# Mutating a nanobody against a Pseudonocardiaceae ester cyclase

The target was an ester cyclase from Pseudonocardiaceae.

Target sequence: MSEENIELVRFVTEEGLNKGNLGFINDVFADDYEVHTAGLQLPKGPTAFKMAVEFWKRAFPDFTCGIQEMFAAGDLVGLRFRTTGTHTGPLMWMPPTHGTFVVEGVDLHRVRDGKVTESWISDDFPRILFELGIVEEPKPPVGAGGPPQGVAIPEAKAS

Starting nanobody (VHH), numbered sequentially rather than by an antibody scheme: DVQLQESGGGSVQAGGSLTLSCTASGLKYKLHKQGWYRQAPGKERELIATITFYGTAKYKDSVQGRFIITRDNTGDNTKSTVTLQMNRLKPEDTAVYYCNTRKRPSDDDTWGQGTRVTVSS

Computed backbone of the complex, before any changes:
């Protein structure tokens, strides 16, 4: 069960995200599959996965999600990954920069009866934008020196 | 529907080798756990080897080290071939060999029709 769940998530990653094959999605994702990702609302069901693959492959035809570590605990599968890509297609409203990125992330998936039923996606999309040069990474003001001792940093928005 | 066809059975002298193949057809994709069972005359069918989609093999103790299960994941998504290489065969290995698959834990098993292996002393 745990090994088979890990293999299912590996299959989805390799065949779907990396190769762009979508012929299996109705057999592998539950009809009520839910994807949790910050700031986005995706439809329930296998269509959410199709939309994710198309989003990445449109902007980055060579998009690759390199699996680094996987584990299972009960019906949950944890995945640490490193994504890479070259920005040769449109990214939403943004034209291609021809830049590259290498960004790490983590996902959590729930698997029941050989189907993925729920996913929590924690990629680092702002880091991709920084590496492509689309958005300038925020930096401390000039003259701030080293890390302040005992100063609480204001809470930033998560991405 | 998924269909399984075994091949490669036959007669061999003790100490010899045989290679069995199981071709699965009617797959929508290759994500199936596959296994080999055998049934000797008058005995219950027993599981002897399994292989996962990505090639993790498990063996019954009586065949460990002598039998090798492998899986070909290349080619057409509608077909899959699993091979059982049987080395150092013993008369006790005489049986009808069946391949088996199940798509999900809640699914019924799919069985092949079997292929006969006879090992003479």
């Amino acid at each position: 069960m745990s090994e088979e769940n890990i293999e299912l998530v590996r299959f989805v990653t390799e065949e779907g995200l990396n190769k762009g094959n979508l012929g299996f999605i109705n057999d592998v994702f539950a009809d009520d599959y839910e994807v949790h990702t910050a700031g986005l609302q995706l439809p329930k069901g296998p269509t959410a996965f199709k939309m994710a693959v198309e989003f990445w492959k449109r902007a980055f035809p060579d998009f690759t999600c390199g699996i680094q570590e996987m584990f299972a605990a009960g019906d949950l599968v944890g995945l640490r990954f490193r994504t890479t890509g070259t920005h040769t297609g449109p990214l939403m409203w943004m034209p291609p920069t021809h830049g590259t990125f290498v960004v790490e992330g983590v996902d959590l998936h729930r698997v029941r009866d050989g189907k993925v039923t729920e996913s929590w996606i924690s990629d680092d999309f702002p880091r991709i934008l920084f590496e492509l040069g689309i958005v300038e990474e925020p930096k401390p003001p000039v003259g701030a020196g080293g890390p302040p001792q005992g100063v609480a940093i204001p809470e930033a928005k998560a991405s | 529907d998924v269909q399984l066809q075994e091949s490669g059975g036959g007669s061999v002298q003790a100490g010899g080798s045989l290679t069995l193949s199981c071709t699965a057809s009617g797959l929508k994709y290759k994500l199936h756990k596959q296994g080999w069972y055998r049934q000797a005359p008058g005995k219950e069918r027993e599981l002897i080897a399994t292989i996962t989609f990505y090639g993790t093999a498990k063996y019954k103790d009586s065949v460990q080290g002598r039998f090798i299960i492998t899986r070909d994941n290349t080619g057409d998504n509608t077909k899959s071939t699993v091979t059982l290489q049987m080395n150092r065969l013993k008369p006790e290995d005489t049986a009808v060999y069946y391949c088996n698959t199940r798509k999900r834990p809640s699914d019924d098993d799919t069985w092949g029709q079997g292929t006969r292996v006879t090992v003479s002393s």

All structures and binding effects described here were computed, not measured.

## Step 1: L31F+Y54E+K58L+R104S

In the starting binder, L31 (CDR1) touched target F11. In CDR2, Y54 lay against target E7, R10 and F11, and K58 formed a salt bridge with target E3. R104 (CDR3) met target D113 and K115. With L31F+Y54E+K58L+R104S, predicted binding weakened sharply, so the starting design remained the current lead. No reliable pose emerged. Replacing an aromatic ring with a negative charge near target E7 may have hurt, but no single mutation could be blamed.

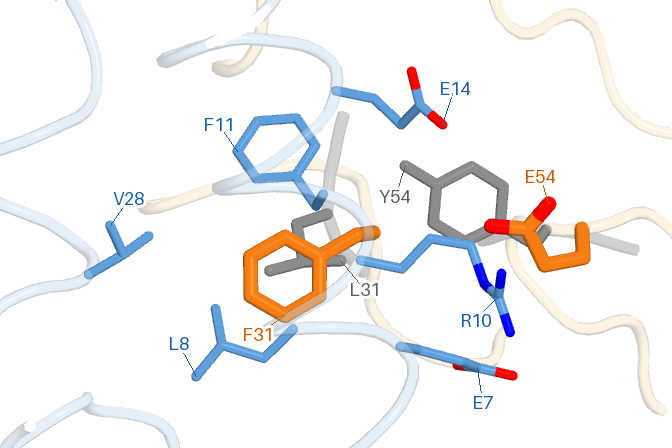
Binder Y54E and L31F near target E7, R10, F11 and V28, with old side chains gray, new ones orange and target residues blue. Each close-up shows one of several predicted models, with close polar atoms joined by dashes; the discussion ignores those that don't recur across predictions.

## Step 2: T56V

Binder T56, in CDR2, touched target E3 and hydrogen-bonded to it. With T56V, the design was predicted to rank alongside the current lead, which was kept. Valine, similar in shape but lacking a hydroxyl, retained the contact without the hydrogen bond, suggesting that this bond contributed little in that pose.

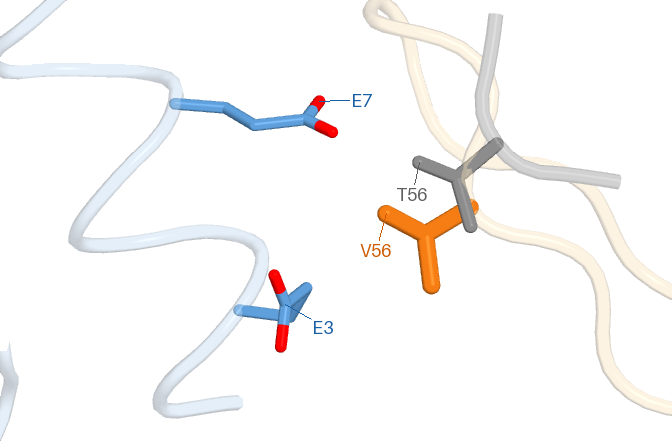
Binder T56V beside target E3 and E7.

## Step 3: H32W

Binder H32, in CDR1, had no consistent contact with the target. The computed verdict on H32W was improved binding, and the variant became the current lead. Tryptophan settled against target E7, L8, F11 and V28, probably helping by burying this largely hydrophobic patch.

The pose also shifted. Binder K30 reached target F11 while binder Y29 and L31 lost their packing there. Binder T56 gained a hydrogen bond to target E7, and binder K28 lost its salt bridge to target D27.

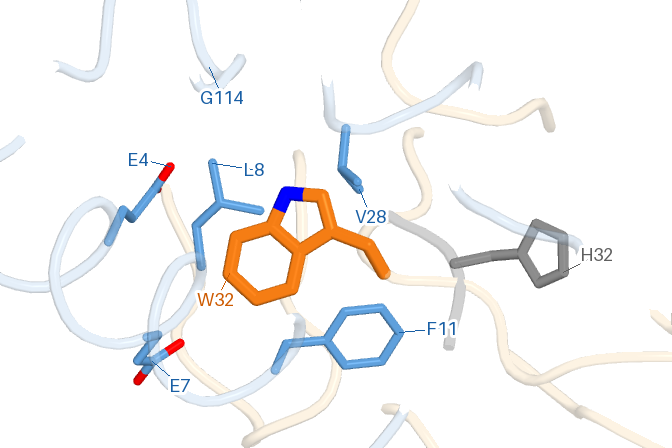
Binder H32W among target E7, L8, F11 and V28, with the old binder overlaid on the new pose.

## Step 4: Y29F

Binder Y29, in CDR1, rested on target loop residues G23 and F24. Under Y29F, modelled binding was severely impaired, and tyrosine stayed. The variant could not be placed with confidence. Only a hydroxyl had been removed, and the lead's contacts did not explain so large an effect.

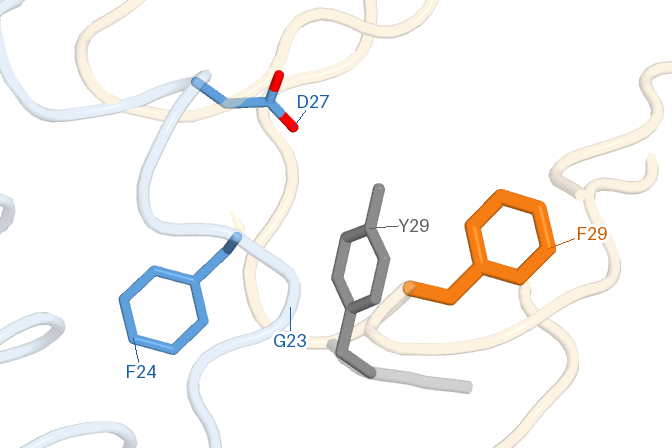
Binder Y29F near target G23, F24 and D27, with the variant overlaid on the earlier pose.

## Step 5: L31W+F53Y+Y54H+T56R

Binder L31 now only grazed target F11. In CDR2, F53 contacted target F11 and E15, and T56 hydrogen-bonded to target E7. Binder Y54 covered target E7, R10 and F11 and hydrogen-bonded to the F11 backbone. Once the binder carried L31W+F53Y+Y54H+T56R, its expected affinity fell steeply, and the set was dropped. Its pose was unresolved. The changes at 54 and 56 may have disrupted both hydrogen bonds, though their effects were not separated from the others.

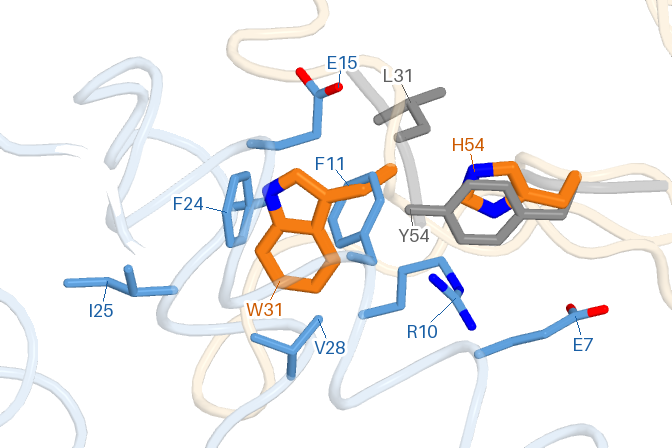
Binder Y54H and L31W near target E7, R10, F11 and F24, with the variant overlaid on the earlier pose.

## Step 6: R104S

Binder R104 formed a salt bridge with target D113. Against the current lead, the R104S variant was predicted to bind far more weakly and was set aside. It gave no dependable structure. Short, neutral serine cannot form a salt bridge, but that alone did not establish the cause.

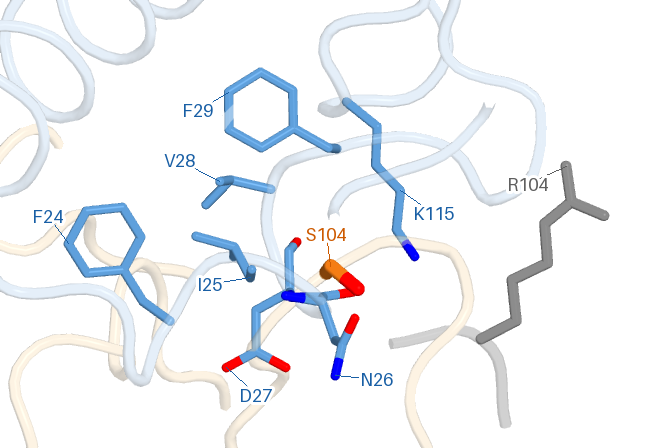
Binder R104S near target F24, D27, V28 and K115, with the variant overlaid on the earlier pose.

## Step 7: F53N

Binder F53 leaned on target helix residues F11 and E15. With F53N, computed binding weakened greatly, leaving the current lead in place. No convincing pose was found. Small, polar asparagine probably could not replace the ring's packing against target F11.

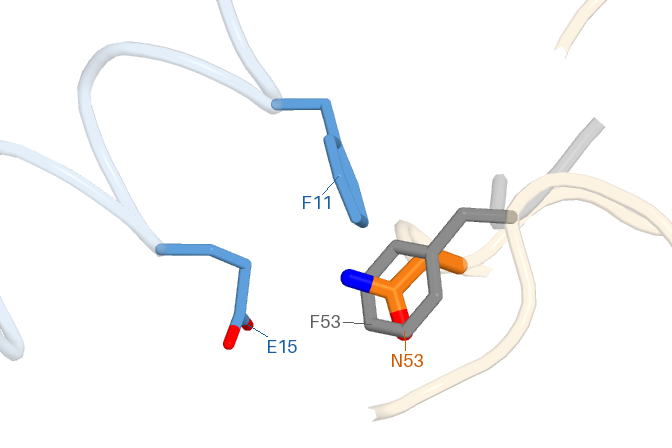
Binder F53N beside target F11 and E15.

## Step 8: K28I+R104S

Binder K28, in CDR1, no longer had a stable target partner, while binder R104 still paired with target D113. With K28I+R104S, the design was predicted to rank above the current lead and replaced it.

Neither new residue made a lasting target contact. Elsewhere, binder Y29 gained a hydrogen bond to the target G23 backbone, binder W32 reached target E4, and binder K30 eased away from target F11. Comparison with step 6 showed that K28I made the difference when serine occupied 104, and that the salt bridge was not indispensable. The contacts did not reveal how isoleucine helped.

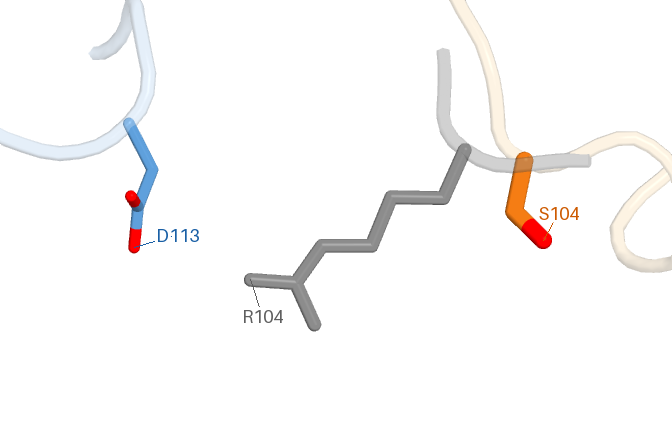
Binder R104S near target D113.

## Step 9: Y54S+K58R

Binder Y54 still spanned target E7, R10 and F11, and binder K58 now formed a salt bridge with target E4. The predicted result of Y54S+K58R was much poorer binding, so neither mutation was kept. The complex could not be modelled reliably. Arginine preserved the charge whereas serine removed a whole ring, making Y54S the likelier, though unproven, cause.

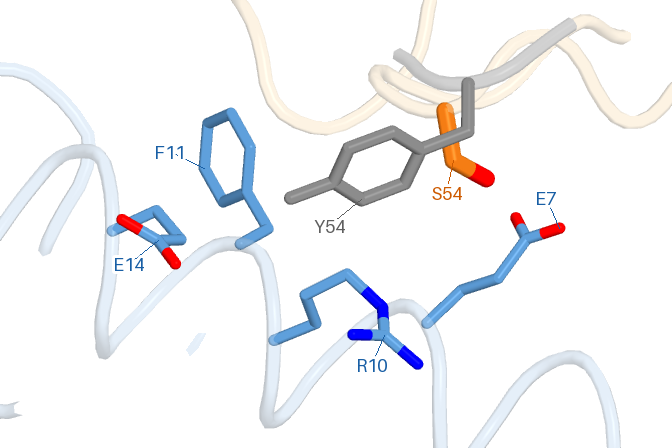
Binder Y54S near target E7, R10, F11 and E14, with the variant overlaid on the earlier pose.

## Step 10: Y54F+T56S

Binder Y54 hydrogen-bonded to the target F11 backbone, and binder T56 to target E7. Under Y54F+T56S, modelled binding was badly impaired, and the current lead stood. The variant's placement was uncertain. These conservative changes removed only a hydroxyl at 54 and a methyl at 56. Losing the tyrosine's hydrogen bond was a plausible reason, but either mutation could have contributed.

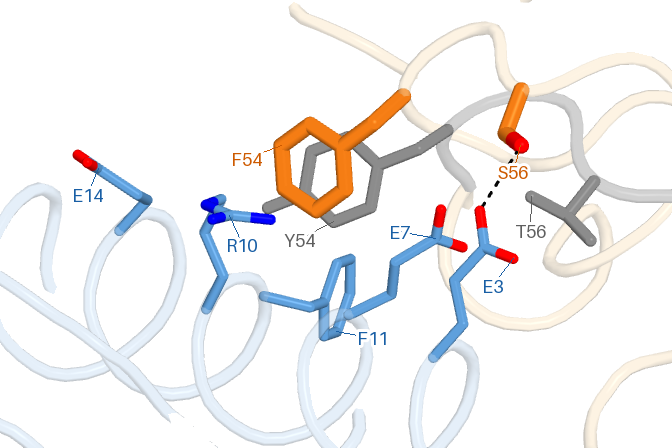
Binder Y54F and T56S near target E3, E7, R10 and F11.

## Step 11: K30P

Binder K30, in CDR1, just brushed target F11, E15 and F24. When the binder carried K30P, its expected affinity dropped sharply, and the variant was not adopted. There was no trustworthy pose to explain why. Proline removes a positive charge and restricts the backbone, so the loop may have sat differently in this sequence.

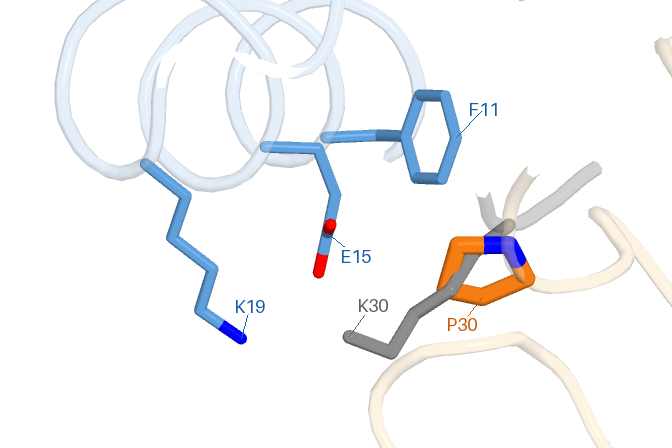
Binder K30P near target F11, E15 and K19.

## Step 12: F53Y

Binder F53 remained against target F11 and E15. Compared with the current lead, the F53Y variant was computed to bind much more weakly, so the lead was unchanged. No clear binding mode appeared. Tyrosine kept the ring and added only a hydroxyl, and the existing contacts offered no explanation.

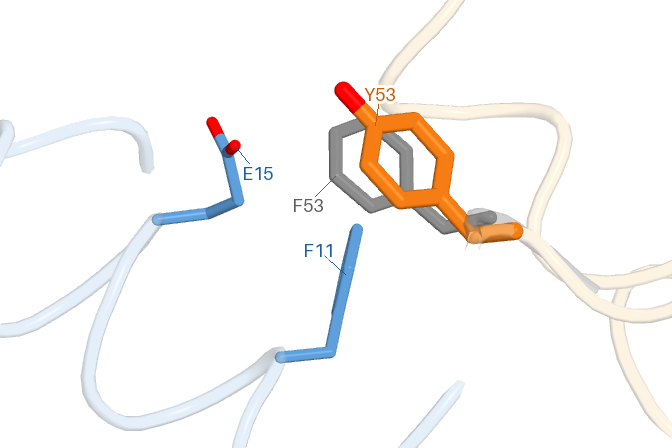
Binder F53Y beside target F11 and E15.

## Step 13: K30P+Q34M+F53Y+D108P

Binder K30 skimmed target F11, E15 and F24, and binder F53 touched target F11 and E15. Binder Q34 (CDR1) and D108 (CDR3) had no persistent target contacts. With K30P+Q34M+F53Y+D108P, predicted binding improved, and all four mutations entered the current lead.

Binder P30 nestled against target F11, E15, N21 and F24, and binder Y53 kept phenylalanine's partners. Binder M34 and P108 gained no stable contacts, and binder Y29 lost its hydrogen bond to target G23.

K30P and F53Y had each fared badly alone, so their effects depended on the surrounding sequence. The mutations at 34 or 108 may have supported a loop shape that accommodated them, but only the combination could be credited.

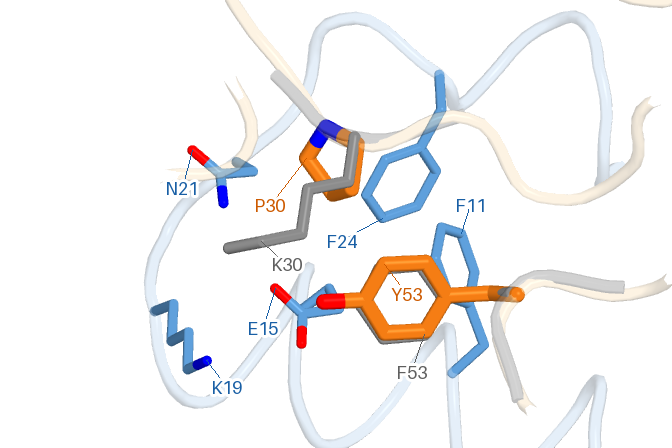
Binder K30P and F53Y near target F11, E15, N21 and F24.

## Step 14: S106R

Binder S106, in CDR3, had no regular target contact by this stage. With S106R, the design was predicted to rank about level with the current lead, and serine was retained. Arginine found no steady partner either, which probably explained why its bulk and charge mattered little.

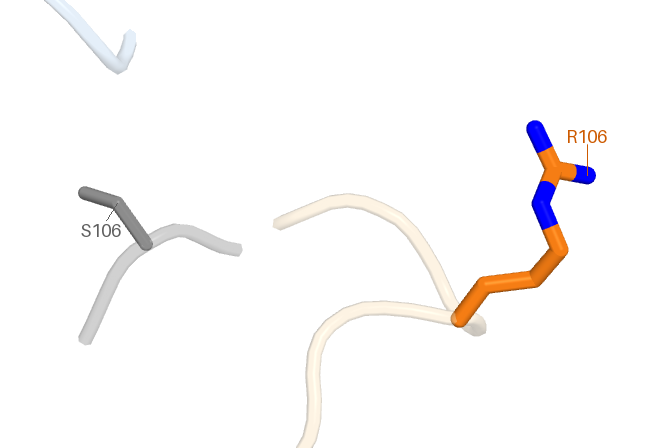
Binder S106R, with the old binder overlaid on the new pose and no target residue near enough to draw.

## Step 15: W32Y

Binder W32 covered target E7, L8, F11 and V28. The computed verdict on W32Y was far poorer binding, so tryptophan stayed. The variant lacked a well-defined pose. Tyrosine's single ring, like the original histidine's, was probably too small or too polar to cover this patch well.

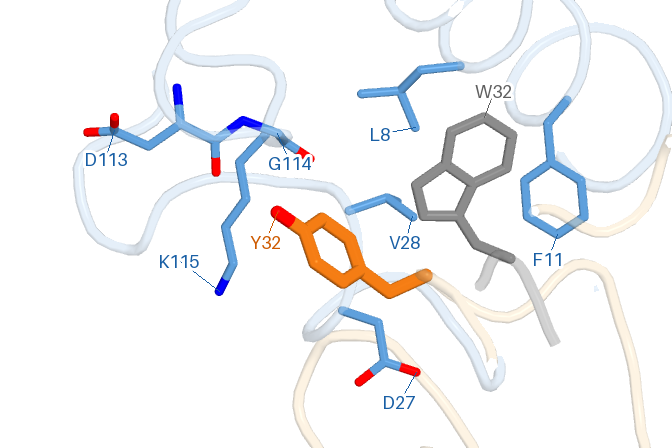
Binder W32Y near target L8, F11, D27 and V28, with the variant overlaid on the earlier pose.

## The resulting design

The best design came from step 13. It carried K28I+K30P+H32W+Q34M+F53Y+R104S+D108P, had a confidently modelled interface, and was predicted to bind far better than the start.

Final sequence: DVQLQESGGGSVQAGGSLTLSCTASGLIYPLWKMGWYRQAPGKERELIATITYYGTAKYKDSVQGRFIITRDNTGDNTKSTVTLQMNRLKPEDTAVYYCNTRKSPSDPDTWGQGTRVTVSS

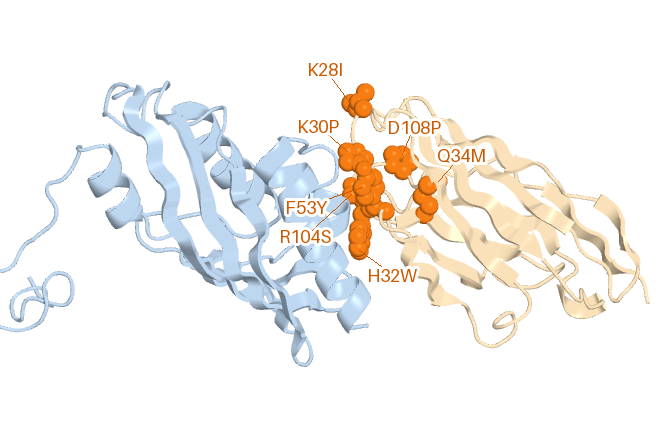
The whole final complex, with the target pale blue, the binder pale orange and side chains that differ from the start as orange spheres.

## What this target wants from a binder

The predictions favored rings gathered around target F11. The clearest case was tryptophan at binder position 32, which also reached target L8 and V28. Binder Y54 supplied packing and a hydrogen bond to the target backbone, while binder Y29 covered target G23 and F24. Binder position 53 suited an aromatic ring, although tyrosine there and proline at 30 were favored only together and alongside Q34M+D108P.

Beside this core, the favored design met the target's acidic helix with hydroxyls and positive charges. Binder T52 and T56 hydrogen-bonded to target E7, with T56 also bonding to target E3, and binder K33 and K58 formed salt bridges with target E4. Binder positions 33 and 52 were never varied, so their importance was inferred from structure alone. CDR3 contributed a backbone hydrogen bond from S104 to target D27, but that serine was favored only with K28I.

The predictions argued against smaller rings at binder position 32, asparagine at 53, phenylalanine at 29, and every tested combination that replaced Y54. They also cautioned against treating a conservative mutation as harmless, or assuming that a mutation's effect alone would carry over to a combination.